Designing an antibody Fv against a DUF1214 protein

The target is a DUF1214 domain-containing protein from Actinomycetes: MAYSQIYINPATEAVYPVCETDHLGRSLTGAHNYSITFAPDDLPPAEHFWSLTMYHRRGLLCDNVIGRHAITDRTPGLEVNDDGTLALLLQHARPSSAANWLPCPPGEFRVMLRLYGPRDLSWSPPAIVRVG

The starting Fv, numbered sequentially along each chain: VH: DVQLQESGPSLVKPSQTLSLTCSVTGDSIIENSWSWIRKFPGNRLEYMGYVEFGDQTGYNPSLKSRISITRDTSKNQYYLDLNSVTTEDTATYYCANGNLQYWGQGTLVTVSA VL: DIVLTQSPATLSVTPGNSVSLSCRASQSVKVDFHWYQQKSHESPRLLIKFGSQLASGIPSRFSGSGSGTDFTLSINSVETEDFGMYFCQQDKSDIDTFGGGTKLEIK

Modelled complex:
Amino acid sequence: MAYSQIYINPATEAVYPVCETDHLGRSLTGAHNYSITFAPDDLPPAEHFWSLTMYHRRGLLCDNVIGRHAITDRTPGLEVNDDGTLALLLQHARPSSAANWLPCPPGEFRVMLRLYGPRDLSWSPPAIVRVG
Amino acid sequence: DVQLQESGPSLVKPSQTLSLTCSVTGDSIIENSWSWIRKFPGNRLEYMGYVEFGDQTGYNPSLKSRISITRDTSKNQYYLDLNSVTTEDTATYYCANGNLQYWGQGTLVTVSA
Amino acid sequence: DIVLTQSPATLSVTPGNSVSLSCRASQSVKVDFHWYQQKSHESPRLLIKFGSQLASGIPSRFSGSGSGTDFTLSINSVETEDFGMYFCQQDKSDIDTFGGGTKLEIK
């Protein structure tokens, strides 16, 4: 299960569900590394901007070595892959390149995707995949 | 720096609703989770529940029929309502953020006829 | 519910000596486990997060170890300001639970 939708202010803001599990239904934990990958033609359809925010399981923003609690479409220095995809790295351990790194706690965590000015309320985010 | 402060009555009669406010300064409550905890006489701590983004809540099952935690983001406050109190609800009540890193000072609430 | 059992209930120590406090979880909490100090008339203070990480502003004489079910808080060379209550807490389950506390008092 990638998500359950929550609408706080559906006219101006769509809140896609807190994702607490990977693509196989396993809990997200900083003992492992994860990615969420957006295709170039399937970025979150937000008129204004989108954000992916890291939470400790209880909804608290995490302390981390780079001071990054969220990645948005306005985050400077994000790197796309050669195939045009945008892969965001959800992990406690520092990756070799920190450009797309959204640090998580060493224990259980969850993420929230928000769209500001959503253009398509039927859109669904990609699954979070365990990669290590 | 984040600061939390509890406010409300120090004395509540049995069968009434205990209502407390937590005022938060130094951070917006919109993007985070906010908790209520109580400490009984005898030093037992009990996690009561939380409210988070989207006004989603989680409540201790022992309190689920009596507890409501809500927030007002325009005032940067969140609230505890505990219905149908008894003398066994006498405790020091704390507000805290979601990972329990920042705590209010605590407020003693006595439930007595 | 995940039950946390702290031992001993009371620990008397002469300042300058070292102590260890124990907390056992009824089932694995992996590393979702934290230690708090509460002195008289104060709010709880986070000491150790995730079993072993020292919280900001906490003196290095405090340390934590363990994962899963068995956790230890150690205080090397106890100082007079260290006396008070110590609580363990887990947040692996949806609703947190706390241990019953260990009172650290002067011998």

Every structure here is predicted, and every outcome is judged from those models rather than measured.

What happens with E to Y at VH position 52 and N to I at VH position 99? The design ranks far lower than the start, which remains the current lead. VH E52 forms a salt bridge with target R110, while VH N99 grazes target H56 and L60. The variant has no reliable pose, but tyrosine cannot supply that negative charge, which may contribute.

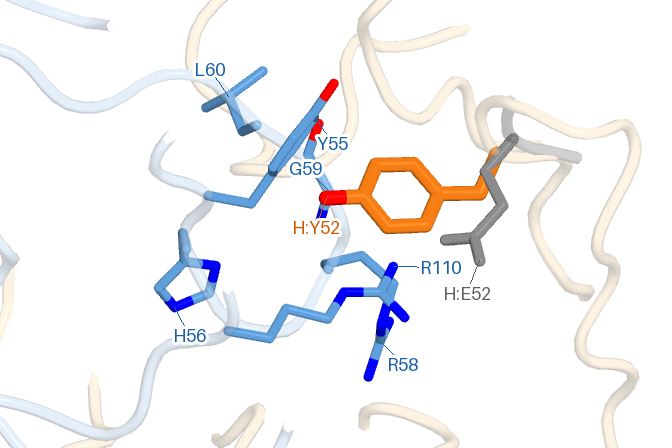
VH E52Y laid onto the earlier pose near target R58 and R110, with the old side chain gray, the new one orange and target residues blue. Dashes in these pictures mark polar contacts in a single prediction; the text goes by what most predictions agree on, which may be fewer bonds.

How about Y to T at VH position 50, with I to F at VL position 95? This is a poorer predicted binder. VH Y50 lies against target R58, which VL I95 only brushes. Shrinking one neighbor and enlarging the other may disturb the arginine's surroundings, though the variant's placement is too uncertain to tell.

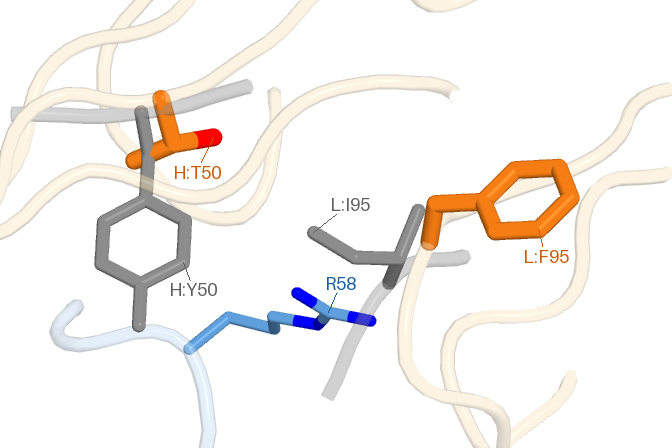
VH Y50T and VL I95F beside target R58.

What comes of N to D at VH position 32 and D to Y at VL position 32? The modelled interface deteriorates sharply, leaving no dependable pose. VH N32 rests on target L60 and hydrogen bonds to its backbone. VL D32 bonds to the backbone of target E108, despite their like charges. Either mutation could disrupt a backbone bond.

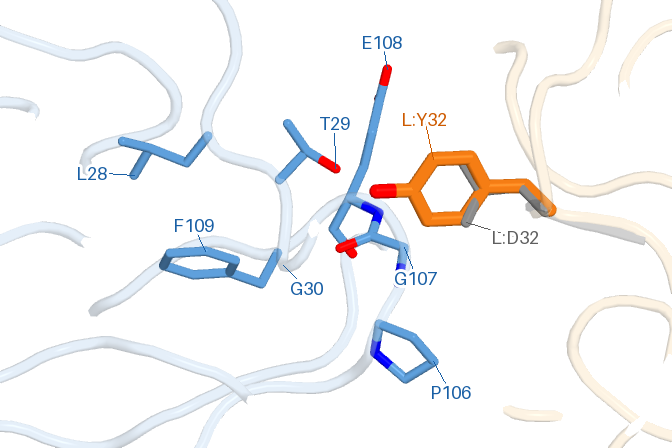
VL D32Y laid onto the earlier pose near target P106, G107 and E108.

And S to G at VH position 33, Q to E at VH position 101 and Q to I at VL position 53? The trio ranks higher and becomes the current lead. VH S33 bonded to the backbone of target R58, and glycine now does so through its own backbone. VH E101 just reaches target L61, while VL I53 turns a glancing contact with target P106 into nonpolar packing. VH N99 also settles against target G59, and VL D91 gains a backbone bond to target R57. A closer fit seems plausible, but no single mutation can claim the credit.

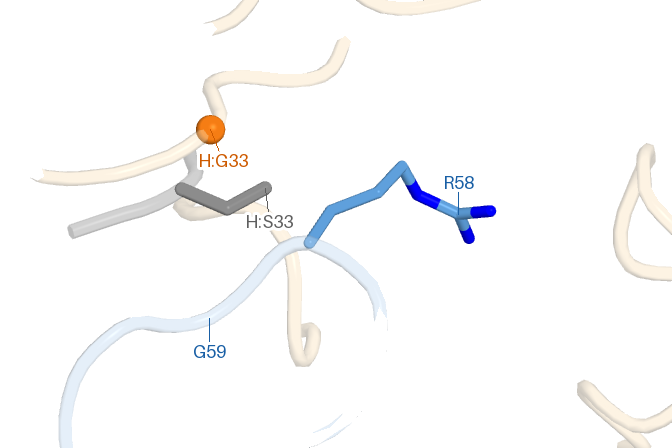
VH S33G beside target R58 and G59.

What does G to E at VH position 98 do alongside D to T at VL position 91? The pair is predicted to impair binding severely. VH G98 sits at the edge of target R58 and G59, where a long side chain may not fit, and VL D91 bonds to target R57. With no trustworthy pose, the cause stays open.

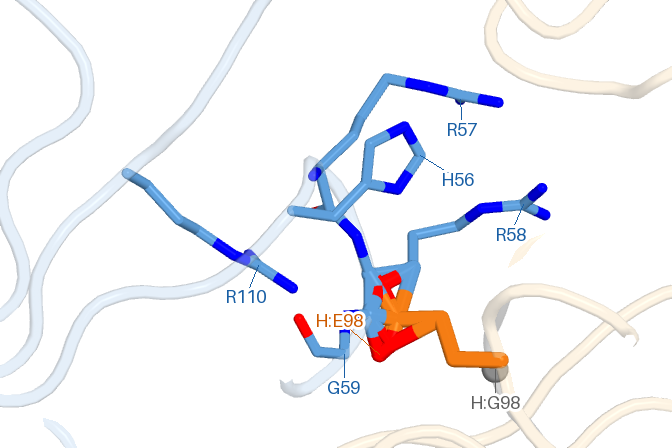
VH G98E near target R57, R58 and G59.

What about F to Q at VL position 50 and K to H at VL position 92? The result is a much poorer predicted binder that cannot be placed with confidence. VL F50 covers target H56, P105, P106 and G107, and VL K92 makes a salt bridge with target E108. Glutamine lacks the flat ring and histidine is mostly neutral, so both interactions probably suffer.

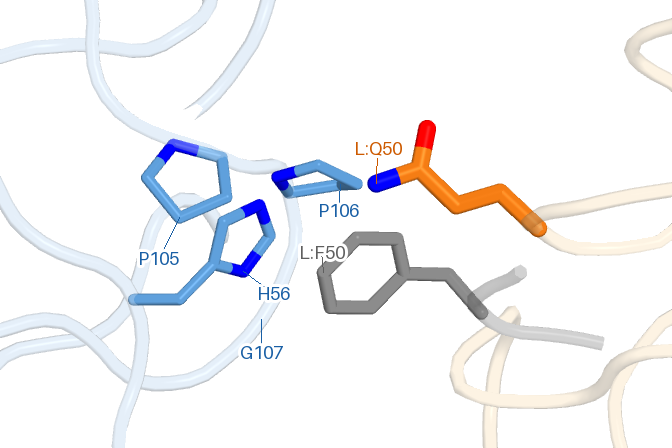
VL F50Q beside target H56, P105, P106 and G107.

How does G to P at VH position 54 fare? The modelled interface improves, and this becomes the current lead. Glycine made no consistent contact, whereas proline packs against target Y7. Next door, VH F53 gains target Y16, while VL D91 packs on target H56 and VL D94 pairs with target R57. Proline adds nonpolar surface and may also stiffen CDR-H2 in a useful shape.

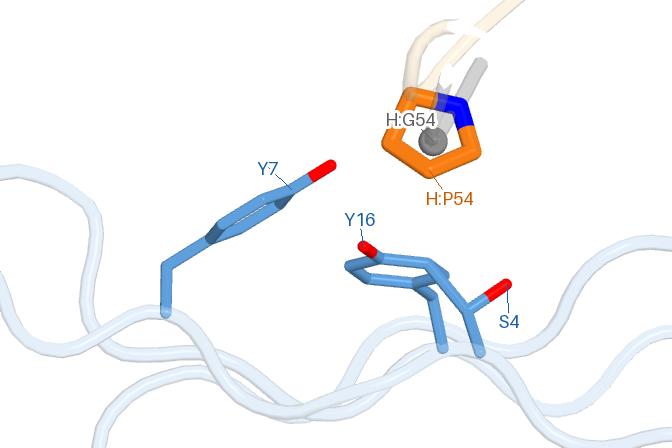
VH G54P near target S4, Y7 and Y16.

What follows from N to H at VH position 32? It ranks far lower. Histidine packs against target Y55 and L60 but loses asparagine's hydrogen bond to the L60 backbone. The bond from VH N99 to target G59 goes too. Since this mutation comes alone, it suggests that a precisely placed amide matters more here than extra surface.

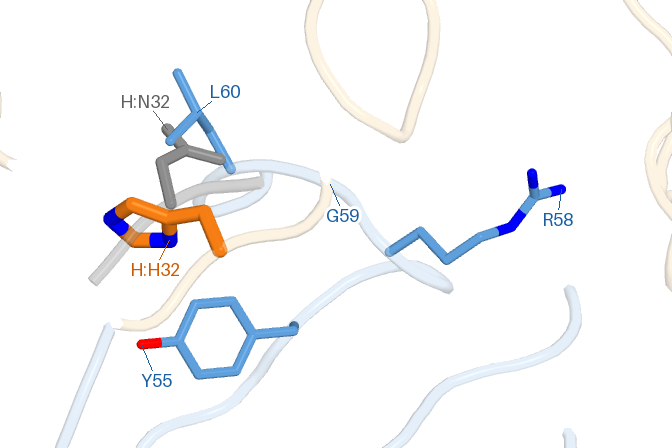
VH N32H among target Y55, R58, G59 and L60.

What if we combine G to N at VH position 33, Y to R at VH position 50 and D to N at VL position 91? The design is a poorer predicted binder. VH N33 touches target R58 and G59 but loses glycine's backbone bond, and VH R50 puts a positive charge beside R58. VL N91 keeps its bond to target R57 but loses target H56. The salt bridge from VH E52 to target R110 also disappears. New contacts with target C62 apparently cannot compensate.

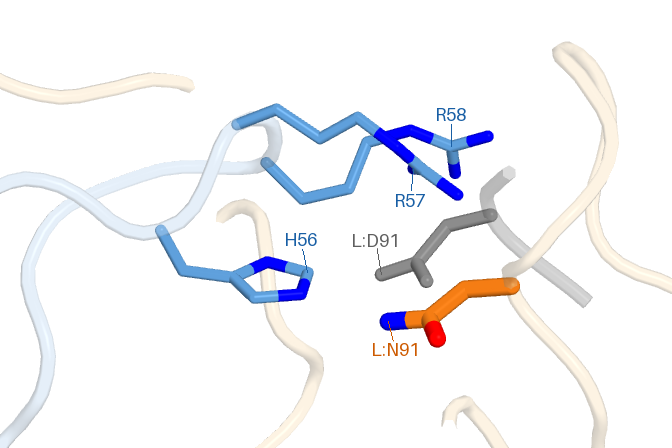
VL D91N beside target H56, R57 and R58.

Where do Y to I at VH position 102 and G to A at VL position 51 take us? They are predicted to improve binding, and both join the current lead. VH I102 skims target C62, where tyrosine had no steady contact. VL position 51 makes no lasting contact either way, and VL D94 loses its salt bridge to target R57. The contacts do not explain this gain.

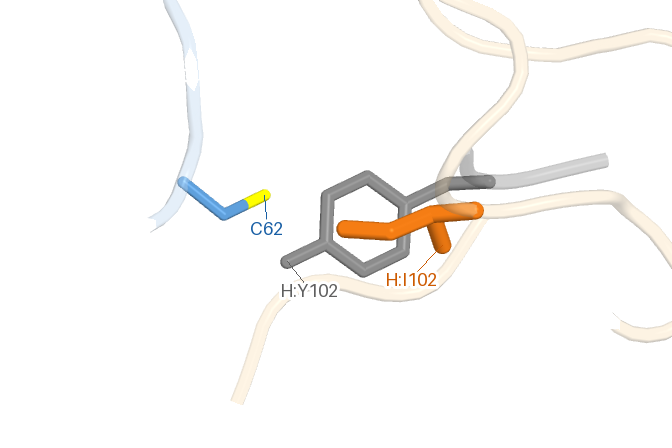
VH Y102I near target C62.

How do N to K at VH position 32, F to L at VH position 53 and D to Y at VL position 32 play out? The variant ranks far lower, with no convincing pose. The mutations replace the residues bonding to the backbones of target L60 and E108, plus the ring resting on target Y16, M112 and R114. The earlier histidine result makes VH position 32 a suspect, though all three may contribute.

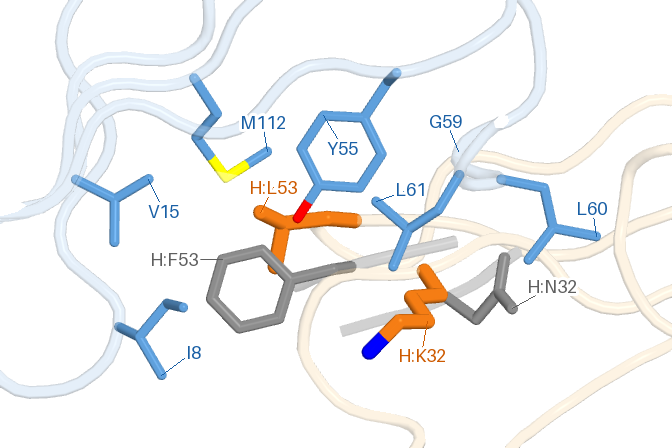
VH F53L and N32K near target Y55, L60 and M112.

What is the effect of E to D at VH position 101? The modelled interface deteriorates. In the current lead, VH E101 packs against target C62 and hydrogen bonds to its backbone. Aspartate has the same charge but is one carbon shorter and holds no steady contact, so reach appears to matter. VH F53 also loses its packing on target Y16 and R114.

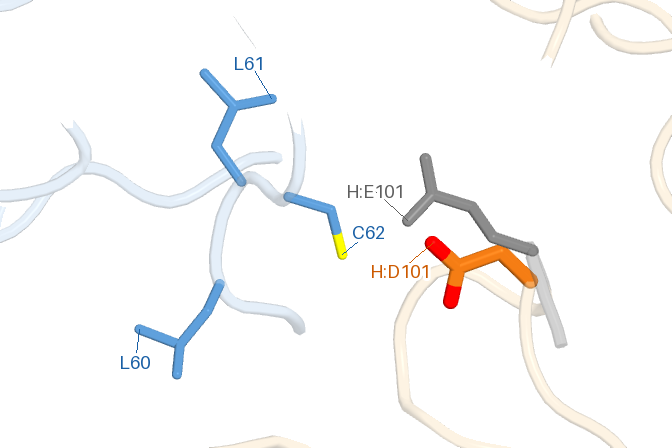
VH E101D near target L60, L61 and C62.

And in VH, G to S at position 33, P to N at position 54 and E to V at position 101? Together they make a much poorer predicted binder. VH S33 still bonds to the backbone of target R58. VH N54 touches target Y7, giving up the packing on target I6 and I8 that proline has by now adopted. VH V101 loses target C62, as aspartate did, which again suggests that length counts.

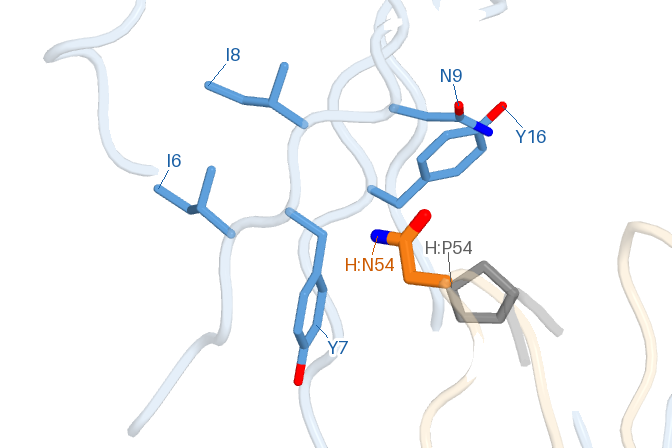
VH P54N near target I6, Y7 and I8.

What do D to F at VL position 91 and S to P at VL position 93 bring? They are predicted to impair binding greatly. VL F91 still packs on target H56 but loses the hydrogen bonds to H56 and R57. VL P93 rests against target R57 without serine's backbone bond, and proline has no backbone NH to offer. Packing seems a poor substitute for this polar network.

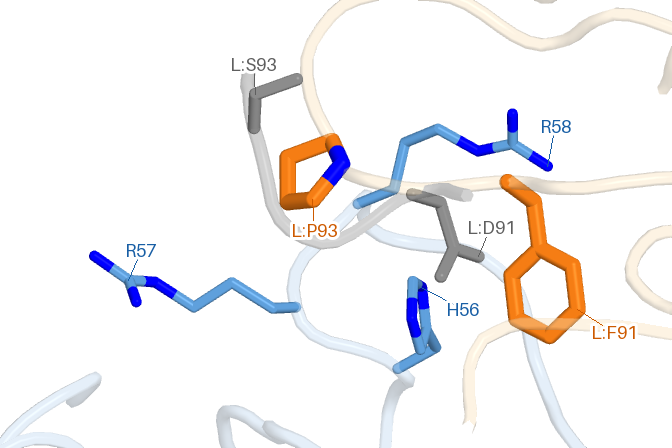
VL D91F and S93P beside target H56, R57 and R58.

The best design overall is the lead from round ten, which ranks far higher than the start and has a confidently modelled interface. It carries VH G33, P54, E101 and I102, with VL A51 and I53.

Its sequence is: VH: DVQLQESGPSLVKPSQTLSLTCSVTGDSIIENGWSWIRKFPGNRLEYMGYVEFPDQTGYNPSLKSRISITRDTSKNQYYLDLNSVTTEDTATYYCANGNLEIWGQGTLVTVSA VL: DIVLTQSPATLSVTPGNSVSLSCRASQSVKVDFHWYQQKSHESPRLLIKFASILASGIPSRFSGSGSGTDFTLSINSVETEDFGMYFCQQDKSDIDTFGGGTKLEIK

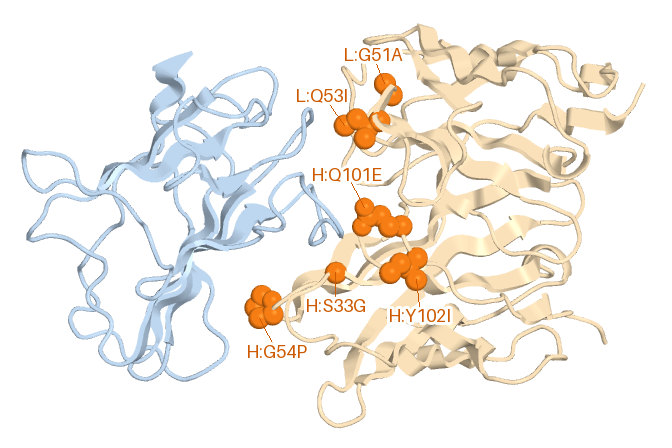
The final complex, with the target pale blue, the binder pale orange and side chains that differ from the start as orange spheres.

So what does this target want? The predictions favor hydrogen bonds along its stretch from Y55 to C62, made by VH E31, N32, G33, N99 and E101 and by VL D91 and S93. The evidence is clearest for asparagine at VH 32 and the long glutamate at VH 101.

Around that network, the models favor nonpolar packing: proline at VH 54 against target I6 and I8, rings at VH 50 and 53 against target R58 and M112 respectively, and VL F50 and I53 over target P106. VH E52 and VL K92 complement the charges of target R110 and E108, while VL D32 bonds to the E108 backbone. Support for most of these comes only from combined mutations. The predictions argue against trading hydrogen bonds for bulk, shortening VH E101 and, more tentatively, placing a positive charge beside target R58.